Biochemist: Which surface of the target does this binder cover?

Structural biologist: A helical face of an HPt domain-containing protein from Bacteroidota, where hydrophobic side chains lie beside several charged ones. Every structure and outcome we discuss is computed, not measured.

Biochemist: The target sequence is MKYLPKIIDLDYLKKLSGGNTQLVVDMIKLFITEINIEIKLIEKGIVDNDFTLIKASIHNIRGVIHYVGLDKIVKKDLLEIEKLTINHLDTLEIELLFSKTNKQFKRAIDELNDWISLLNVQKTCE

The starting nanobody, numbered sequentially along its chain, is QVQLVESGGGSVQPGESLRLSCQASGRGLRLLLMAWYRQAPGKQRELVARIYRSGTTEYGDSAWGRFTISRDNTRNTVYLQMTSLNVEDTAVYYCNGLRLGLGGPPGILNYWGRGTQVTVSS

Computed backbone of the complex, before any changes:
Amino acid sequence: MKYLPKIIDLDYLKKLSGGNTQLVVDMIKLFITEINIEIKLIEKGIVDNDFTLIKASIHNIRGVIHYVGLDKIVKKDLLEIEKLTINHLDTLEIELLFSKTNKQFKRAIDELNDWISLLNVQKTCE
Amino acid sequence: QVQLVESGGGSVQPGESLRLSCQASGRGLRLLLMAWYRQAPGKQRELVARIYRSGTTEYGDSAWGRFTISRDNTRNTVYLQMTSLNVEDTAVYYCNGLRLGLGGPPGILNYWGRGTQVTVSS
Repeated sequence: MKYLPKIIDLDYLKKLSGGNTQLVVDMIKLFITEINIEIKLIEKGIVDNDFTLIKASIHNIRGVIHYVGLDKIVKKDLLEIEKLTINHLDTLEIELLFSKTNKQFKRAIDELNDWISLLNVQKTCE
Repeated sequence: QVQLVESGGGSVQPGESLRLSCQASGRGLRLLLMAWYRQAPGKQRELVARIYRSGTTEYGDSAWGRFTISRDNTRNTVYLQMTSLNVEDTAVYYCNGLRLGLGGPPGILNYWGRGTQVTVSS
């Protein structure tokens, strides 16, 4: 199958934006920018064995994933990664679990970019 | 809640420069996407420039090449450096903040300042 199931749910953002399509687009762009920053920080933390950096970046991601419905997909794994950083027990397990989660972030970003394109077309037809 | 206060507006002659400032205060400022918009008399409000926490910028068509947005995250301040001003730049300039936030109130994403007037005339 060439098509993956959709993992993005914009109902929350649309409700918060009160039907303002440009606000939804801007919120999606903000989300993508912040997630990419935190992913790079986690990758650096894994390479450097910087558990404080990993924990802080996981916490930041957990705070924003609900805006696009990703909490339903990744929240459990993010909580587990955060627990692993607290006790400093296993860098390998953190890396493996984050690799799984990062695939979902990449899918989410691809879907969100598709949404930006769709929403921009809808604005021009108004 | 977030408050945005603009300053630095005023009257200048064509070809001159101005620097606008916007001070943000409140909770959740780390995840605040900051922007400048403007509204000339009889026109719709338009994006001038936007800046992300990363330092990535976006510019509206009217600002490209002449205006520079920057931010100081330690002061929670955003600047708009405007050069080569012309009469068409006369407008009220508004600071805008768009927020994602940990545990913030779910009904408020978007914040506006009261605006600062920029007038370009000979």

The first mutant combines R30K in CDR1 with G101S and L109D in CDR3. What do the original residues do?

Structural biologist: Arg30 forms a salt bridge with target Glu38, Gly101 makes a backbone hydrogen bond to target Tyr67, and Leu109 rests on target Leu16 and Met27. Together the swaps are predicted to weaken binding. Ser101 keeps the hydrogen bond, but Lys30 and Asp109 find no lasting partner. Aspartate probably suits that hydrophobic patch poorly, though no swap can be singled out. The starting design remains our reference, the best so far.

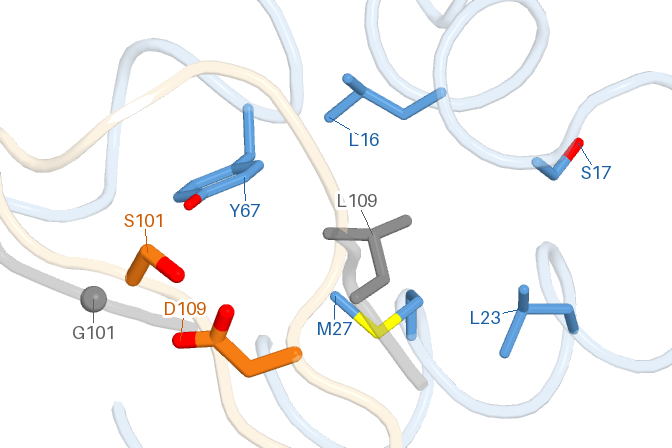
L109D and G101S near target Leu16, Met27 and Tyr67, with old side chains gray, new ones orange and target residues blue. Dashes in these pictures mark polar contacts in a single prediction; a bond that most other predictions lack is treated as absent in the text.

Biochemist: What about L102I, in CDR3?

Structural biologist: Leu102 lies against target Gly63. Predicted binding is essentially unchanged, so the reference stays. Isoleucine covers the same glycine, suggesting that this spot accepts either branching pattern.

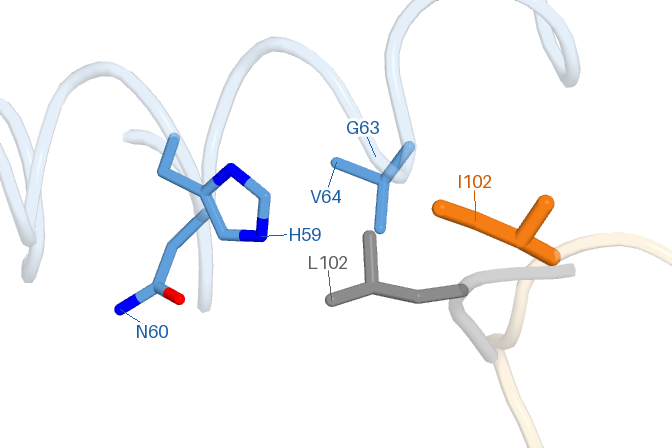
L102I beside target Asn60, Gly63 and Val64.

Biochemist: And R30S alone?

Structural biologist: This replaces the arginine paired with target Glu38, and it is predicted to weaken binding. Serine, short and uncharged, makes no stable contact. The lost salt bridge is the likely cost, and we keep Arg30.

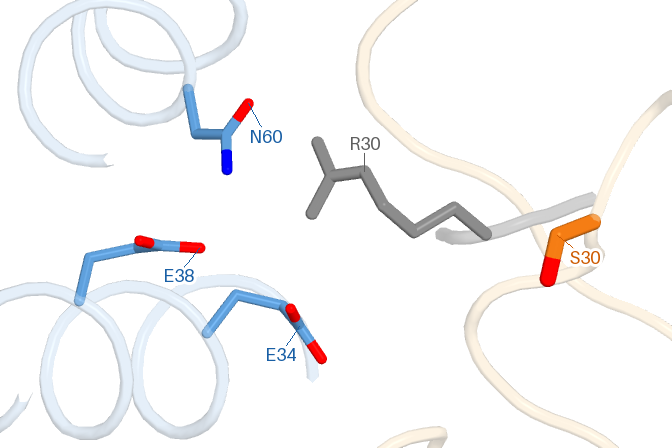
R30S with target Glu34 and Glu38.

Biochemist: Suppose R30Y comes with R53K in CDR2 and L100K in CDR3.

Structural biologist: Besides Arg30's bridge, that involves Arg53, which pairs with target Glu34 and Glu38, and Leu100, which nestles among target Met27, Leu30, Phe31, Val64 and Tyr67. The combination is predicted to weaken binding greatly. No reliable pose emerges, so I can't describe new contacts. Burying lysine's charge among hydrophobic residues is a plausible cause, but both arginines change too.

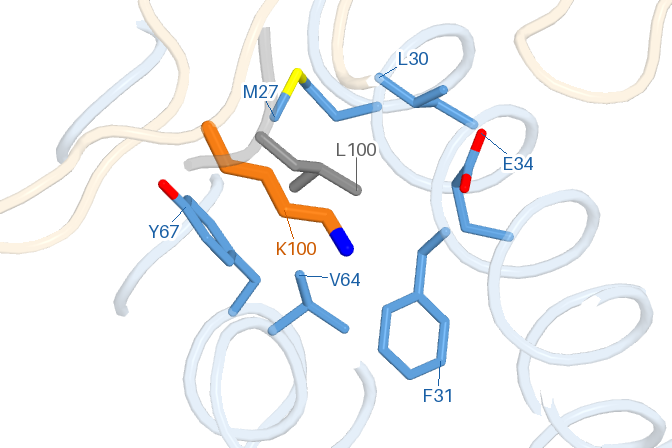
L100K laid onto the reference pose, among target Met27, Leu30, Phe31, Val64 and Tyr67.

Biochemist: How about S54Y in CDR2, with G107Y and L109D in CDR3?

Structural biologist: Ser54 sits against target Ile37, Gly107 grazes target Leu16, and Leu109 covers target Leu16 and Met27. These swaps are predicted to weaken binding. The binder shifts, placing Tyr54 on target Asp26, Lys29 and Leu30. Tyr107 makes only glancing contact and Asp109 none that lasts, while Arg53 loses target Glu38. The new pose apparently gives up more than it gains.

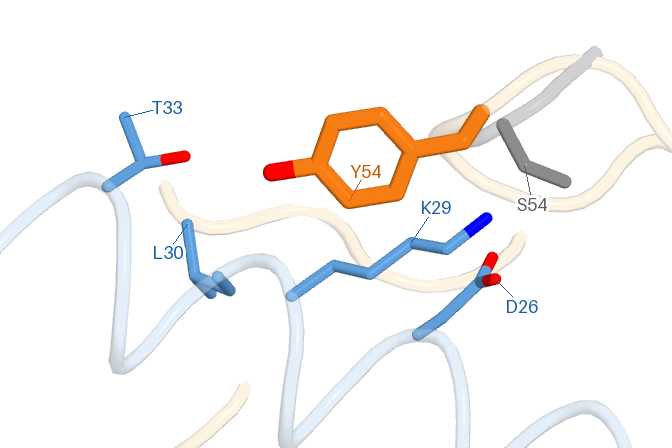
S54Y, with the old binder laid onto the new pose, near target Asp26, Lys29 and Leu30.

Biochemist: What does L31W do in CDR1?

Structural biologist: The binder's Leu31 leans on target Glu34, and tryptophan there is predicted to weaken binding. The ring finds no steady partner. Binder Tyr37 gains a hydrogen bond to target Asp26, but Leu109 leaves its hydrophobic patch. Perhaps the extra bulk changes how the loops sit.

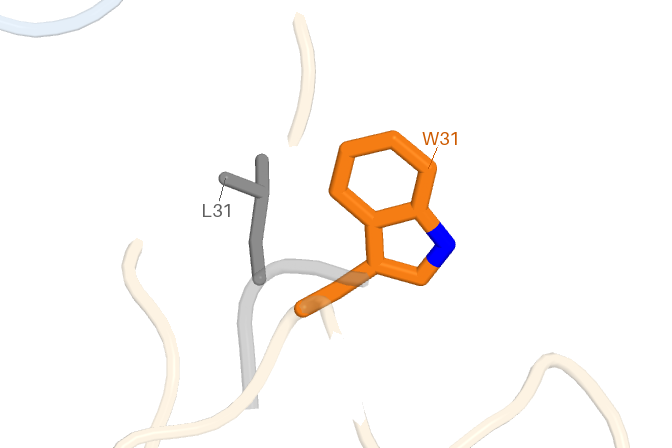
L31W, with the old binder laid onto the new pose and no target residue close enough to draw.

Biochemist: And L100S by itself?

Structural biologist: Leu100 occupies the hydrophobic site formed by target Met27, Leu30, Phe31, Val64 and Tyr67. This single swap is predicted to weaken binding severely, and the complex cannot be modelled with confidence. A small polar side chain would leave that site unfilled, so I infer that position 100 is an anchor.

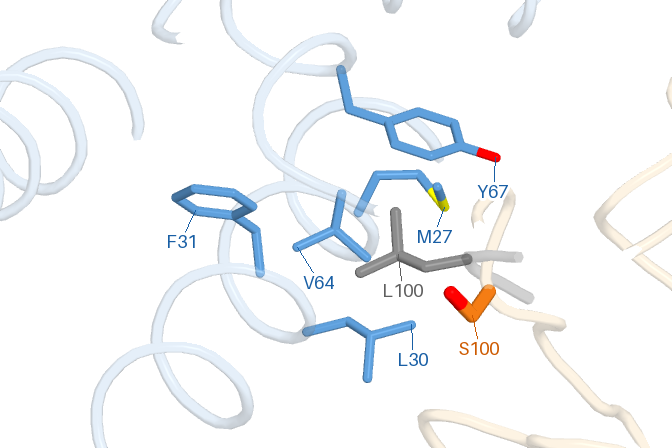
L100S laid onto the reference pose, among target Met27, Leu30, Phe31, Val64 and Tyr67.

Biochemist: What happens with L102S?

Structural biologist: That replaces the leucine over target Gly63, and it too is predicted to weaken binding. Serine still touches the glycine, so the contacts alone don't explain it. Since isoleucine is tolerated, a larger side chain may simply cover this surface better.

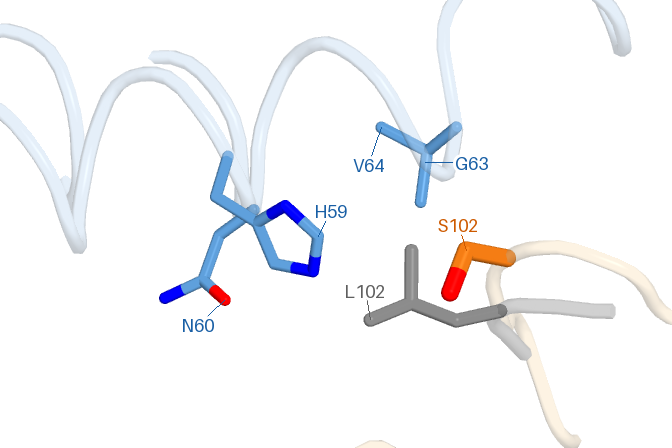
L102S beside target Asn60, Gly63 and Val64.

Biochemist: Then S54N, alone?

Structural biologist: Ser54 meets target Ile37. Asparagine is predicted to strengthen binding, and this mutant becomes the reference. Its partner is still Ile37, so no new interaction accounts for the gain. A modestly larger side chain may fit more snugly without moving the binder, as happens in the mutant containing Tyr54.

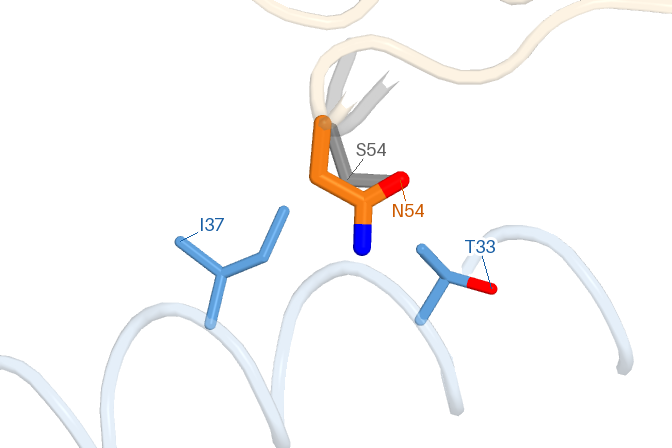
S54N next to target Thr33 and Ile37.

Biochemist: On that background, what about L31K with the CDR3 swaps L98I and P106W?

Structural biologist: Binder Leu31 touches target Glu34, Leu98 spans target Leu23, Asp26 and Met27, and Pro106 rests on target Leu16. The trio is predicted to weaken binding sharply. Lys31 and Trp106 have no stable partners, and Ile98 only brushes target Leu30. Some new backbone hydrogen bonds form, but Arg30's bridge and Leu109's packing disappear. Lost hydrophobic coverage probably matters, though I can't apportion it among the swaps.

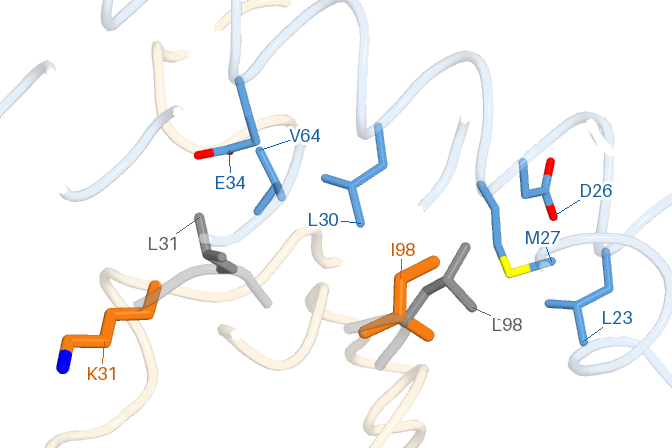
L98I and L31K with target Leu23, Asp26, Met27, Leu30 and Glu34.

Biochemist: And R53M, L100G and G101A together?

Structural biologist: Arg53 bridges to target Glu34 and Glu38 and lies against target Ile37. Leu100 fills the hydrophobic site, and Gly101 hydrogen-bonds to target Tyr67. The mutant is predicted to weaken binding drastically, with no trustworthy pose. Emptying the site could be enough, judging by L100S, so we learn little about the other swaps.

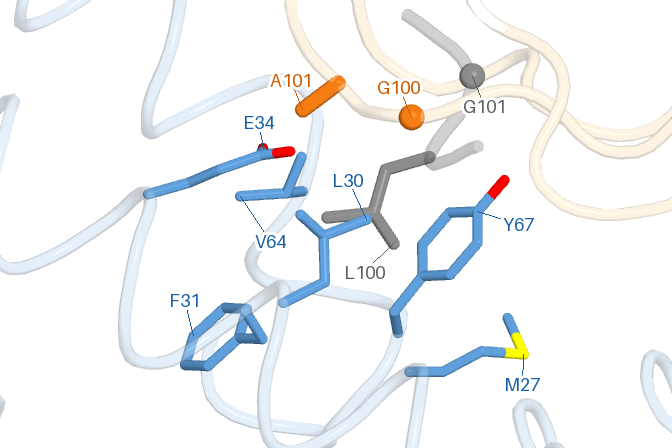
L100G and G101A with target Met27, Leu30, Val64 and Tyr67.

Biochemist: How does L33V fare in CDR1?

Structural biologist: Binder Leu33 presses on target Leu30. Shortening it is predicted to weaken binding by a wide margin. Valine still reaches Leu30, yet binder Arg30, Leu31 and Leu102 all lose their contacts. Leucine's length may help seat the whole binder.

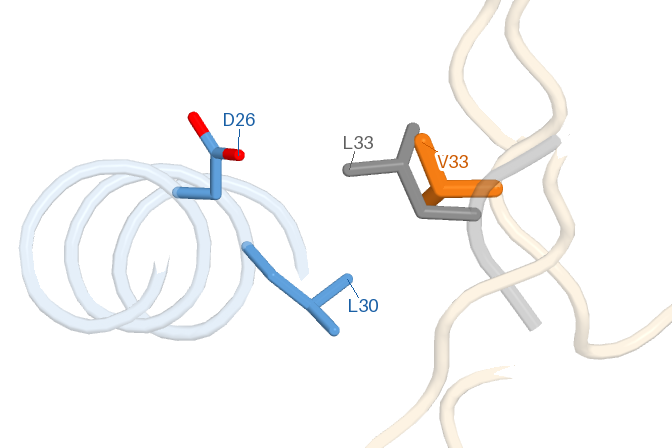
L33V beside target Asp26 and Leu30.

Biochemist: What about E58K, in CDR2?

Structural biologist: Glu58 only skims target Lys29. Reversing its charge is predicted to weaken binding greatly, and no dependable pose is found. Binder Arg50 already lies near that lysine, so another positive charge probably adds repulsion. A light contact can still matter electrostatically.

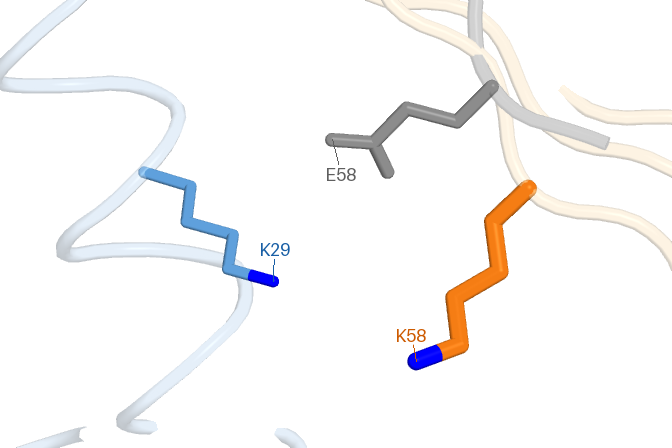
E58K near target Lys29.

Biochemist: Take L100F, L102R and N110Q, all in CDR3.

Structural biologist: Leu100 sits in the hydrophobic site, Leu102 on target Gly63, and Asn110 on target Leu23. This set is predicted to strengthen binding, and the new reference carries all three along with Asn54. Phe100 contacts target Met27, Leu30, Val64 and Tyr67, plus Phe31, which leucine does not reach in the previous reference. Arg102 grazes target Glu34, Asn60, Gly63 and Val64, and Gln110 just touches target Leu23. Fuller packing may help, but no swap is isolated. Binder Arg30 and Leu31 lose their contacts, so those seem dispensable here.

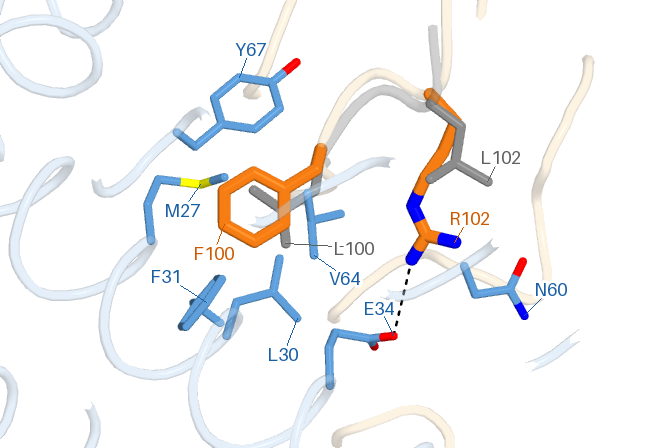
L100F and L102R with target Met27, Phe31, Glu34, Asn60, Val64 and Tyr67.

Biochemist: And F100M from there?

Structural biologist: Phe100 touches target Met27, Leu30, Phe31, Val64 and Tyr67. The swap leaves predicted binding about level, so phenylalanine stays. Methionine keeps those partners except Leu30, while Arg102 gains a hydrogen bond to target His59 but approaches the like-charged target Arg62. The site seems to need hydrophobic bulk, not necessarily a ring.

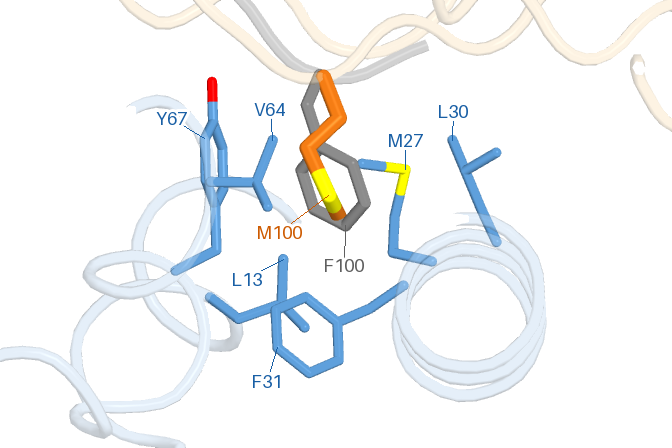
F100M among target Met27, Leu30, Phe31, Val64 and Tyr67.

Biochemist: What does G101P do?

Structural biologist: Gly101 holds target Tyr67 through a backbone hydrogen bond. Proline is predicted to strengthen binding and joins the reference. It preserves that bond and adds packing against the tyrosine, while binder Leu32 now meets target Leu30. Proline's ring offers nonpolar surface and may also stiffen the loop in a useful shape.

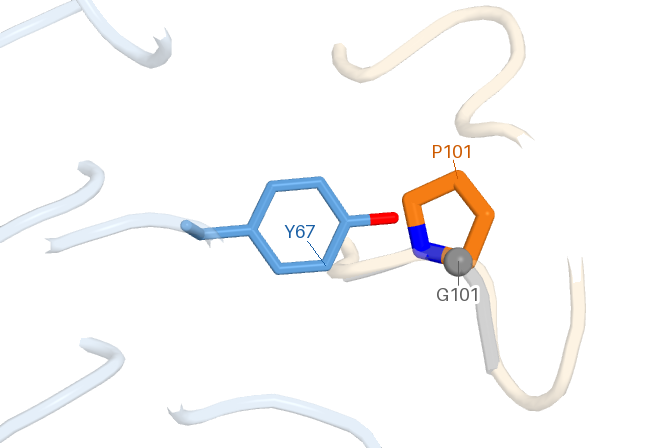
G101P against target Tyr67.

Biochemist: And T56E, in CDR2?

Structural biologist: Thr56 has no persistent contact with the target. Predicted binding hardly moves, and we keep threonine. Glutamate merely brushes target Thr33, presumably staying mostly in solvent.

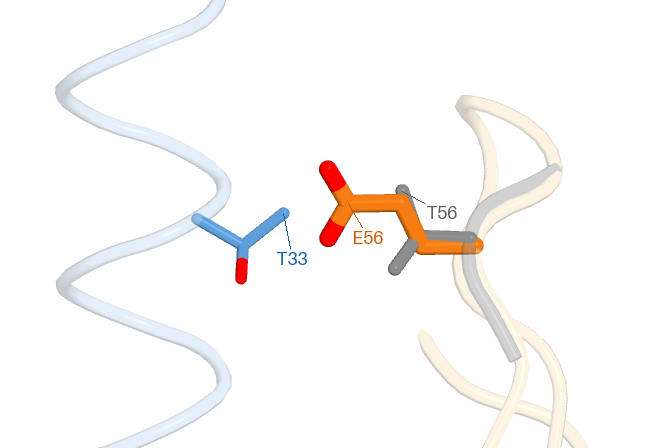
T56E near target Thr33.

Biochemist: Which design comes out best overall?

Structural biologist: The one carrying S54N, L100F, G101P, L102R and N110Q. Its interface is modelled confidently, and it is predicted to bind far more strongly than the starting design.

Its sequence is QVQLVESGGGSVQPGESLRLSCQASGRGLRLLLMAWYRQAPGKQRELVARIYRNGTTEYGDSAWGRFTISRDNTRNTVYLQMTSLNVEDTAVYYCNGLRFPRGGPPGILQYWGRGTQVTVSS

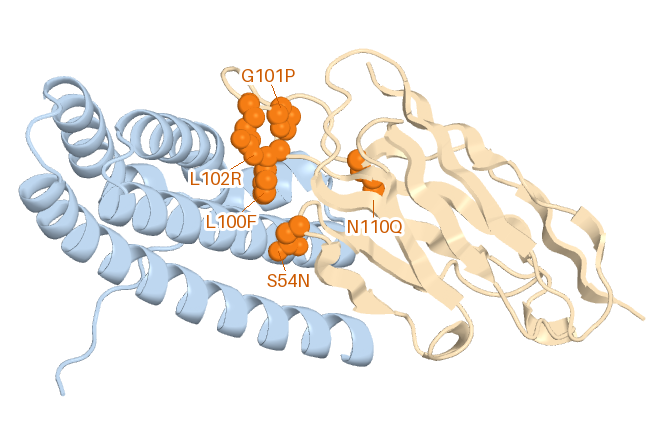
The final complex, with the target pale blue, the binder pale orange and side chains that differ from the start as orange spheres.

Biochemist: So what does this target want from a binder?

Structural biologist: The predictions favor a large hydrophobic residue at binder position 100, filling the site among target Met27, Leu30, Phe31, Val64 and Tyr67, with proline at 101 against that tyrosine. Around it, binder leucines 33, 98 and 109 cover target Leu30, Leu23, Met27 and Leu16, and binder Tyr52 adds packing, though it is never varied. At the polar edges, binder Arg53 pairs with target Glu34 and Glu38, binder Arg50 with target Asp26, and asparagine at 54 suits target Ile37.

They disfavor small or charged residues at binder position 100, valine at 33, tryptophan at 31, serine at 102 and more positive charge near target Lys29. Aspartate at 109 also looks unfavorable, although it appears only alongside other swaps.